The target was a ribonuclease from Sulfolobaceae.

Target sequence: MECKCLDSDILIDFLRGKEKAVKYIESVRGSSRIVTTVINVFELYYGALKYNKDVEKLDEFLQSVEILPFTVSEAKKAAEIEVDLENRGEVIGLKDVLISSIALNNNCTIVTGNVKHFERIQGVKVENWK

Starting antibody Fv, with heavy (H:) and light (L:) chains each numbered sequentially: VH: DVQLQESGPSLVKPSQTLSLTCSVTGDSISDDYWSWIRKFPGNRLEYMGYVNRFGYGTYNPSLKSRISITRDTSKNQYYLDLNSVTTEDTATYYCANLSVDYWGQGTLVTVSA VL: DIVLTQSPATLSVTPGNSVSLSCRASQSVEYYLHWYQQKSHESPRLLIKAASELMSGIPSRFSGSGSGTDFTLSINSVETEDFGMYFCQQSYKGPMTFGGGTKLEIK

A model of the two together, with the target as the first chain:
Amino acid sequence: MECKCLDSDILIDFLRGKEKAVKYIESVRGSSRIVTTVINVFELYYGALKYNKDVEKLDEFLQSVEILPFTVSEAKKAAEIEVDLENRGEVIGLKDVLISSIALNNNCTIVTGNVKHFERIQGVKVENWK
Amino acid sequence: DVQLQESGPSLVKPSQTLSLTCSVTGDSISDDYWSWIRKFPGNRLEYMGYVNRFGYGTYNPSLKSRISITRDTSKNQYYLDLNSVTTEDTATYYCANLSVDYWGQGTLVTVSA
Amino acid sequence: DIVLTQSPATLSVTPGNSVSLSCRASQSVEYYLHWYQQKSHESPRLLIKAASELMSGIPSRFSGSGSGTDFTLSINSVETEDFGMYFCQQSYKGPMTFGGGTKLEIK
Repeated sequence: MECKCLDSDILIDFLRGKEKAVKYIESVRGSSRIVTTVINVFELYYGALKYNKDVEKLDEFLQSVEILPFTVSEAKKAAEIEVDLENRGEVIGLKDVLISSIALNNNCTIVTGNVKHFERIQGVKVENWK
Repeated sequence: DVQLQESGPSLVKPSQTLSLTCSVTGDSISDDYWSWIRKFPGNRLEYMGYVNRFGYGTYNPSLKSRISITRDTSKNQYYLDLNSVTTEDTATYYCANLSVDYWGQGTLVTVSA
Repeated sequence: DIVLTQSPATLSVTPGNSVSLSCRASQSVEYYLHWYQQKSHESPRLLIKAASELMSGIPSRFSGSGSGTDFTLSINSVETEDFGMYFCQQSYKGPMTFGGGTKLEIK
């Protein structure tokens, strides 16, 4: 079964009921393992707290989502990604390096509208949901 | 929008330390890697090293332990210190980000008695 | 250290003609080879990243090819603004190194 790792942008739009996000998730629900990462969870709570959104609604939503952890294994993979990018003269946001380490270690495709954030990371599979 | 500006002395005596500052405007230095590159008379370029976003320096072995590249994120600046200079260190010094798509204007440093 | 050897050292060309500049690495750098242009009294400018990726704002007459140890920068129909120094640089293995440069000059 394919693994789809949802980035924060699709999760935010899904929580808002936006048509494209809902259609994407419905289109893969029966055929794919749907996950997100603890890094994305941090972003969602930060946004909810900063902009006075409904944290309790977010708590409930996250109980229904498989959340992949960041462990020592992911830390090692993240360091490998960082050094590889450095050797190519490239730098991407640190959170995207961390997300990618989790996705790679779990053989997941990252689902994001920000494809350019991830396309430079060797071995990462990326799918645009928009 | 990102601009890099070198500052420091244009003349340094042999055996002294060459100290340069790169001031960065238009974006924060916190999340990028920041480099020093020099061009010798005769158009030879040397990548001196960089400081990464974690504050660790990586240096060209040809400079051995004479070089230090550091940063101060609160001032949005990063620095070059090159110890024990000789006339062979006379060059134009450039600051640049790691991917070298933003360059400073360069500053000529002459090492002379 | 990885040595990059550029040839020729000087290339004389009449505007309108096409040229190729060579960069050879002492060991494989895969595709982590970049090309810069430097005109008199200017900072270097990145033209080509990762052997073949043309940077934004660089005219399409510039192109790059190669991988491993042999790389080529091509300029179709050289214009007078293209004269100057050209350097290759590798980022595959530290320390990062530059080639010795090719001077492109009017014939």

All structures and binding outcomes reported here were computed, and none was measured.

## Step 1: H:Y50L and L:Y92F

Combining H:Y50L with L:Y92F was predicted to be damaging, and the starting design remained the parent. In CDR-H2, leucine still lay against target E86 but could not replace the tyrosine's hydrogen bond, although H:N52 gained one to that glutamate. The CDR-L3 mutation only shifted a faint contact from target N87 to R88. Elsewhere, L:Y32 lost its hydrogen bond to target R88, so either lost bond may have contributed.

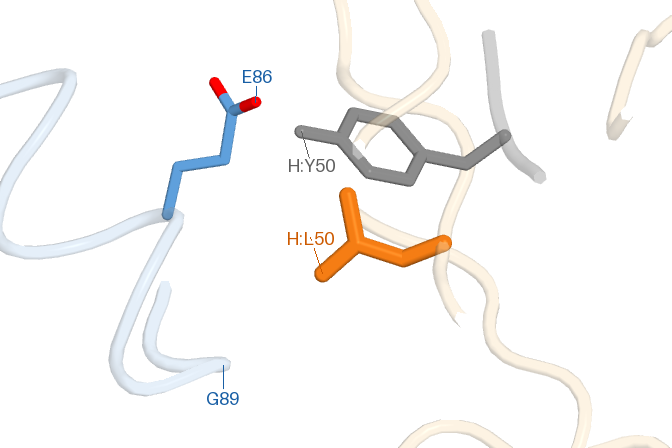
H:Y50L beside target E86 and G89, with the old side chain gray, the new one orange and target residues blue. Dashes in these pictures mark polar contacts in a single prediction; the text counts only contacts that most of the models share.

## Step 2: H:D32S and L:Y92T

H:D32S and L:Y92T left predicted affinity about the same and were not kept. Before and after mutation, the CDR-H1 position only grazed target V91, and the CDR-L3 position target N87. Such marginal contacts suggested that neither the charge nor the aromatic ring was essential.

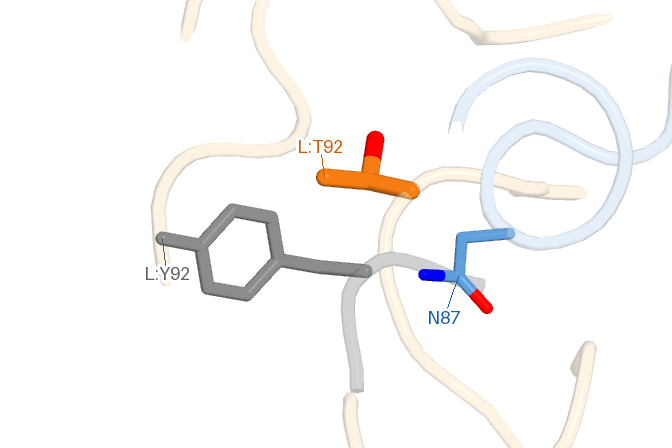
L:Y92T shown with target N87.

## Step 3: H:D32E and L:Y31R

The pair H:D32E and L:Y31R was predicted to be tolerated, without a gain, so the parent stood. The longer glutamate kept the negative charge and still only brushed target V91. In CDR-L1, neither L:Y31 nor its replacement made steady contact with the target, which probably explained the indifference to a new charge.

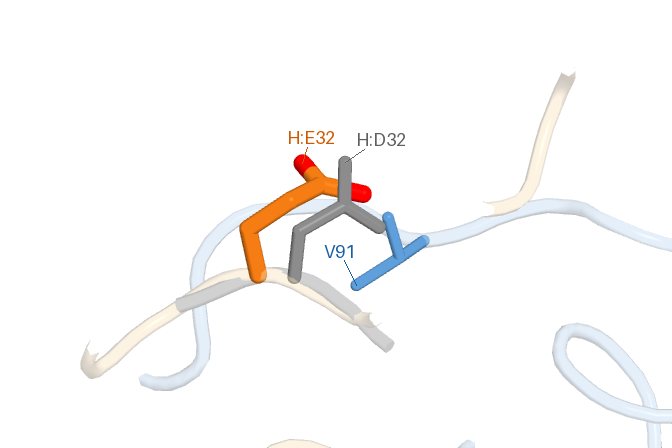
H:D32E next to target V91.

## Step 4: H:R53H and H:F54R

Predicted affinity fell sharply with H:R53H and H:F54R, and both were discarded. In the parent's CDR-H2, H:R53 formed a salt bridge with target E82, hydrogen-bonded to the I92 backbone and rested on L94, while H:F54 covered target E82 and L94. The mutant could not be placed reliably on the target. Histidine, shorter and mostly neutral, probably could not reproduce the arginine's bonds, but replacing the neighboring hydrophobic ring with a charge may also have mattered.

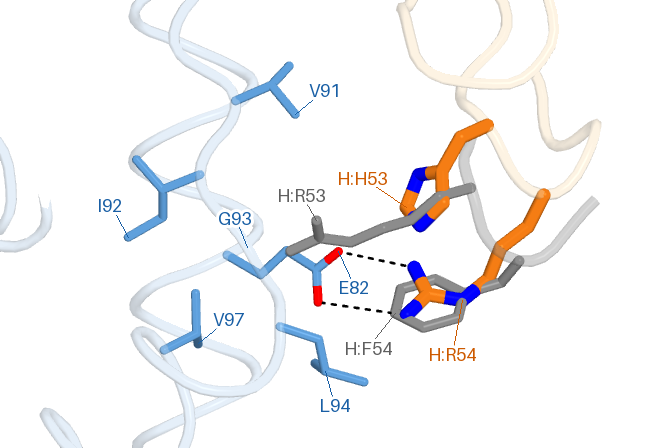
H:R53H and H:F54R among target E82, V91, I92, G93, L94 and V97.

## Step 5: H:S99Q and L:S91H

Together, H:S99Q and L:S91H were predicted to be advantageous, and this design became the parent. In CDR-L3, serine had only skimmed target N87, R88 and G89, whereas histidine hydrogen-bonded to the R88 backbone and lay against E90. The CDR-H3 glutamine made only light contacts with target G89, E90 and V91, while adjacent H:L98 gained packing against E90. The longer reach of histidine's polar ring offered a plausible explanation, although neither mutation was tested alone.

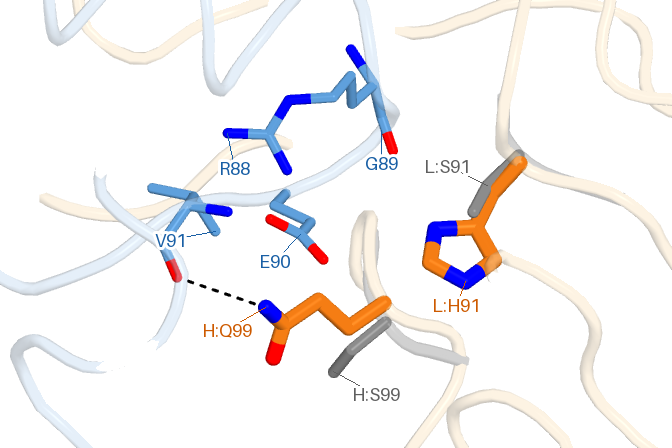
L:S91H and H:S99Q with target R88, G89, E90 and V91, the old binder superimposed on the new pose.

## Step 6: H:R53K and H:L98H

H:R53K with H:L98H was predicted to be severely damaging and was dropped. No dependable model of the complex emerged. Lysine retained the charge of H:R53 but lacked the branched guanidinium group suited to bridging target E82 and the I92 backbone. In CDR-H3, histidine introduced polarity where leucine had nestled against target G89, E90 and V91. Either change could have been responsible.

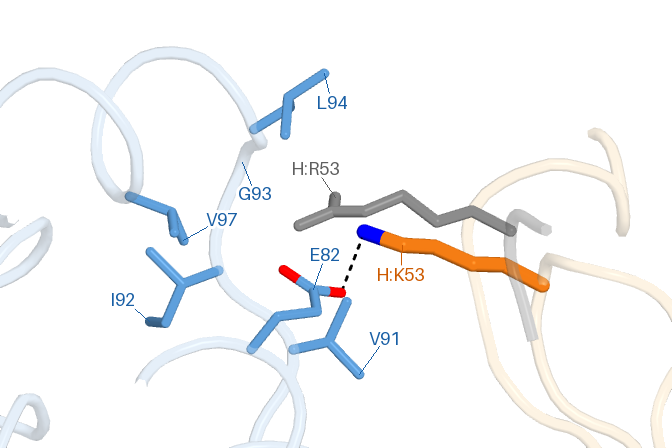
H:R53K with target E82, V91, I92, G93, L94 and V97.

## Step 7: H:N52R

On its own, H:N52R caused a large fall in predicted affinity, leaving the parent unchanged. This CDR-H2 asparagine had made only slight contact with target E86, and the mutant's binding geometry was uncertain. Although acidic target residues lay nearby, arginine may have been too bulky here, or the asparagine may have supported the shape of its loop.

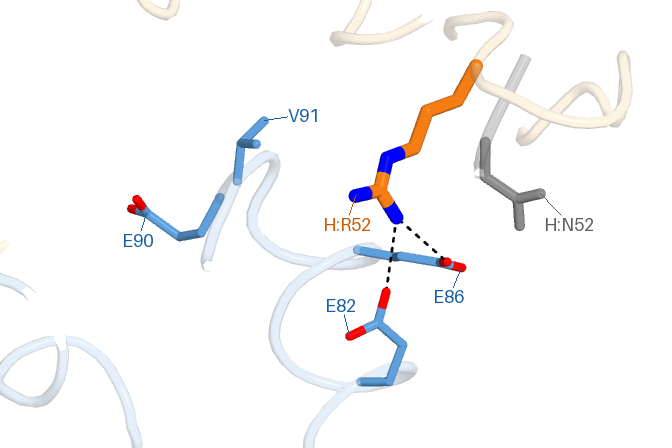
H:N52R near target E82, E86, E90 and V91.

## Step 8: H:Y50Q and H:L98Y

Predicted affinity fell with H:Y50Q and H:L98Y, and neither was retained. Glutamine scarcely reached target E86, giving up the hydrogen bond and packing of H:Y50. The new H:Y98 preserved contact with target G89, E90 and V91 and bonded to the E86 backbone, while L:H91 traded its bond to the target R88 backbone for contact with G89. As in step 1, removing H:Y50 was a likely cost, though its effect was not isolated.

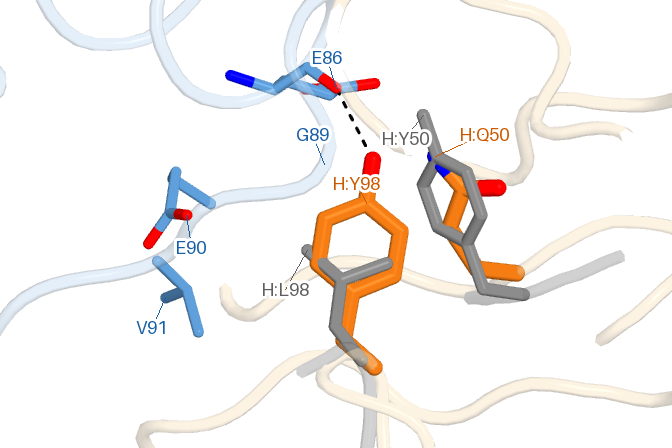
H:L98Y and H:Y50Q beside target E86, G89, E90 and V91.

## Step 9: H:N52L and L:M96A

The mutations H:N52L and L:M96A were predicted to be strongly damaging and were set aside. The binder had no well-defined position on the target. Alanine was probably too short to maintain the CDR-L3 methionine's contact with target G89, and leucine removed a polar amide beside target E86. The result fitted step 7 in suggesting a need for a small polar residue at H:N52, but could also have reflected the missing methionine.

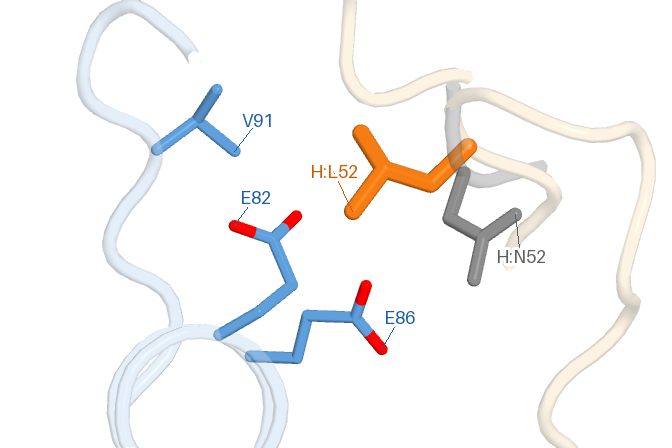
H:N52L shown with target E82, E86 and V91.

## Step 10: H:F54K and H:L98Y

With H:F54K and H:L98Y, predicted affinity fell steeply, so the parent was kept. H:F54 had rested against target E82, and H:L98 against target G89, E90 and V91; the new contacts could not be assigned with confidence. Because H:Y98 had been accommodated in step 8, loss of the phenylalanine was the likelier cause. A positive charge near target E82 seemed a poor substitute for that ring.

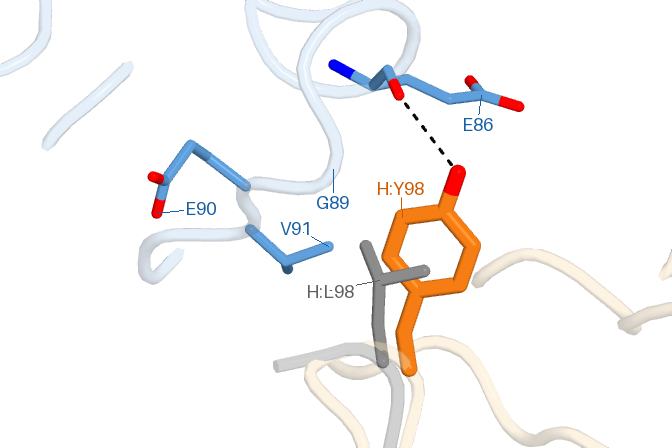
H:L98Y with target E86, G89, E90 and V91.

## Step 11: H:Y33M and H:R53S

Introducing H:Y33M and H:R53S was predicted to be highly damaging, and the pair was rejected. In CDR-H1, H:Y33 had hydrogen-bonded to target E82 and E86 while lying against E86 and V91. Methionine lacked its hydroxyl, and serine lacked the charge and reach of H:R53. No reliable bound structure resulted, plausibly because target E82 lost its polar partners together.

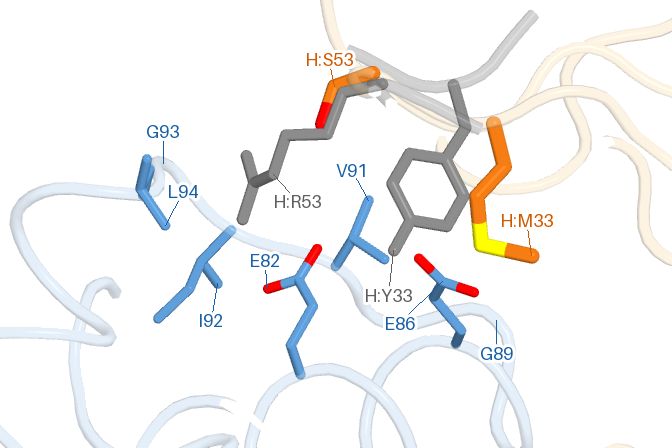
H:Y33M and H:R53S among target E82, E86, G89, V91, I92, G93 and L94.

## Step 12: L:H91E

The single mutation L:H91E sent predicted affinity far below that of the parent, and histidine was retained. Its ring had bonded to the target R88 backbone and pressed against E90, whereas the mutant found no convincing binding mode. Glutamate cannot ordinarily donate a side-chain hydrogen bond, and its charge was probably repelled by target E90. Repulsion would also explain why the original neutral serine had been accommodated.

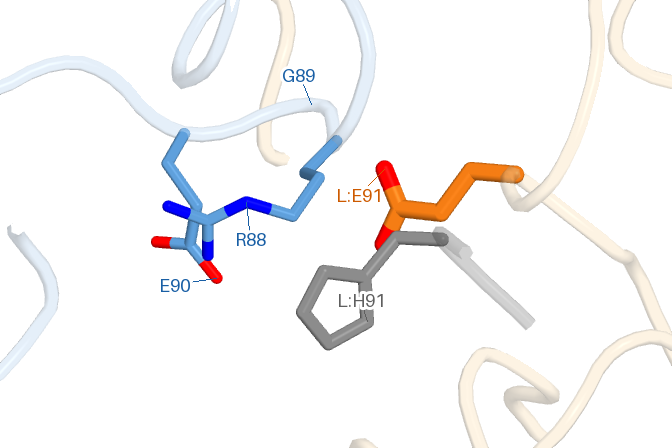
L:H91E next to target R88, G89 and E90.

## Step 13: H:Y33F and H:Y50S

A large fall in predicted affinity followed H:Y33F and H:Y50S, which were not carried forward. Phenylalanine kept the ring of H:Y33 but removed the hydroxyl that had bonded to target E82 and E86. Serine offered a hydroxyl in place of H:Y50, probably on too short a side chain to reach E86. The complex could not be modelled confidently, consistent with these glutamates needing donors held at a tyrosine's length.

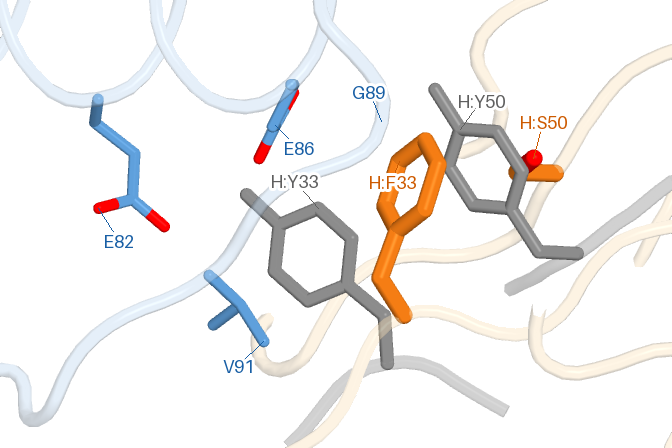
H:Y33F and H:Y50S with target E82, E86, G89 and V91.

## Step 14: L:Y32N and L:K93R

L:Y32N combined with L:K93R was predicted to be damaging, and the parent stayed. In CDR-L1, tyrosine had both lain against target R88 and hydrogen-bonded to it, whereas asparagine merely brushed target E90 and R120. L:H91 also lost its bond to the target R88 backbone. Since the CDR-L3 lysine and arginine both only grazed target N87, the weakened hold on R88 was the more plausible cause.

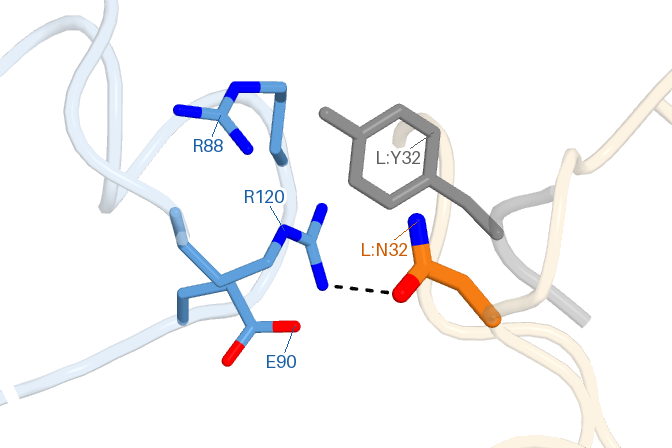
L:Y32N near target R88, E90 and R120.

## Step 15: H:L98F

Predicted affinity rose with H:L98F alone, and the mutant became the parent. Phenylalanine kept the leucine's contacts with target G89, E90 and V91 and extended them to E86. L:H91 gained contact with target G89 but lost its bond to the R88 backbone, and L:M96 lost its packing against G89. The broader nonpolar surface apparently outweighed these losses. Histidine and tyrosine had been tried here only alongside other mutations, so their own effects remained unresolved.

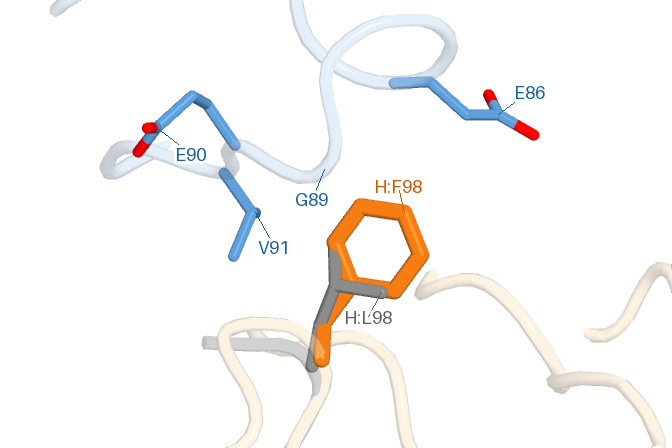
H:L98F beside target E86, G89, E90 and V91.

## Step 16: H:G57T and L:Y92G

H:G57T and L:Y92G were jointly predicted to be advantageous, and both were kept. Their own contacts did not explain the gain: the CDR-H2 position had no steady target contact before or after, and L:G92 only skimmed target N87 and R88. However, L:H91 regained its bond to the target R88 backbone and formed a backbone-to-backbone hydrogen bond with G89, while H:Q99 settled against target E90. Glycine's flexibility may have let CDR-L3 fit more closely, although a contribution from the threonine could not be excluded.

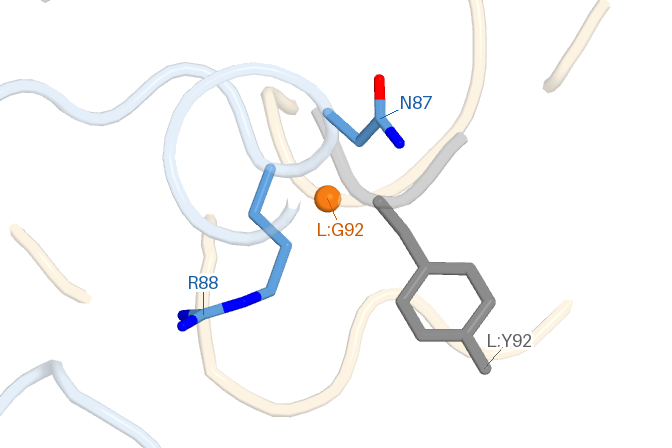
L:Y92G shown with target N87 and R88.

## Final design and target preferences

The best design came from step 16 and carried H:G57T, H:L98F, H:S99Q, L:S91H and L:Y92G. Its predicted affinity was far above that of the starting design, and its interface was modelled with confidence.

Final sequence: VH: DVQLQESGPSLVKPSQTLSLTCSVTGDSISDDYWSWIRKFPGNRLEYMGYVNRFGYTTYNPSLKSRISITRDTSKNQYYLDLNSVTTEDTATYYCANFQVDYWGQGTLVTVSA VL: DIVLTQSPATLSVTPGNSVSLSCRASQSVEYYLHWYQQKSHESPRLLIKAASELMSGIPSRFSGSGSGTDFTLSINSVETEDFGMYFCQQHGKGPMTFGGGTKLEIK

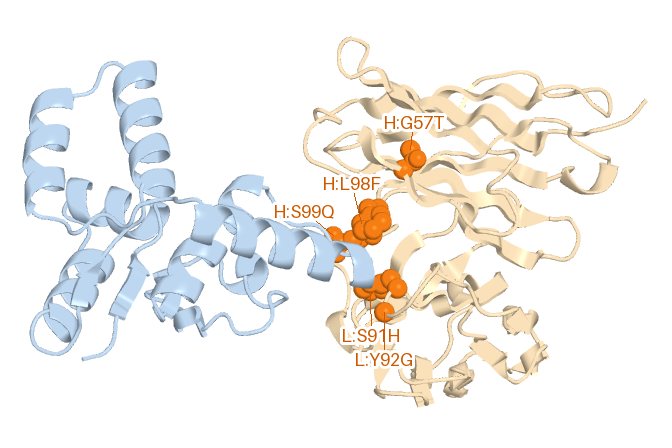
The whole final complex, with the target pale blue, the binder pale orange and side chains that differ from the start as orange spheres.

At the target's helical glutamates E82 and E86, the predictions favored hydrogen-bond donors supported by aromatic packing. These were tyrosines H:Y33 and H:Y50, the small polar H:N52, which bonded to E86 in the final model, and the long cationic H:R53, with the ring of H:F54 alongside.

Along target R88 to V91, they favored a broad hydrophobic ring at H:F98, a polar ring able to bond to backbone at L:H91, and tyrosine L:Y32 against R88. H:Q99 and L:M96 added packing in the final model, possibly helped by flexibility at L:G92, while L:E53 kept its salt bridge with target R120. Peripheral H:D32, L:Y31 and L:Y92 accepted substitutions.

The clearest changes to avoid were arginine at H:N52 and glutamate at L:H91. Paired mutations also argued against removing the hydrogen-bonding tyrosines, shortening H:R53 or placing a positive charge at H:F54. On this glutamate-rich site, the predictions favored close fit and well-placed donors over simply adding positive charge.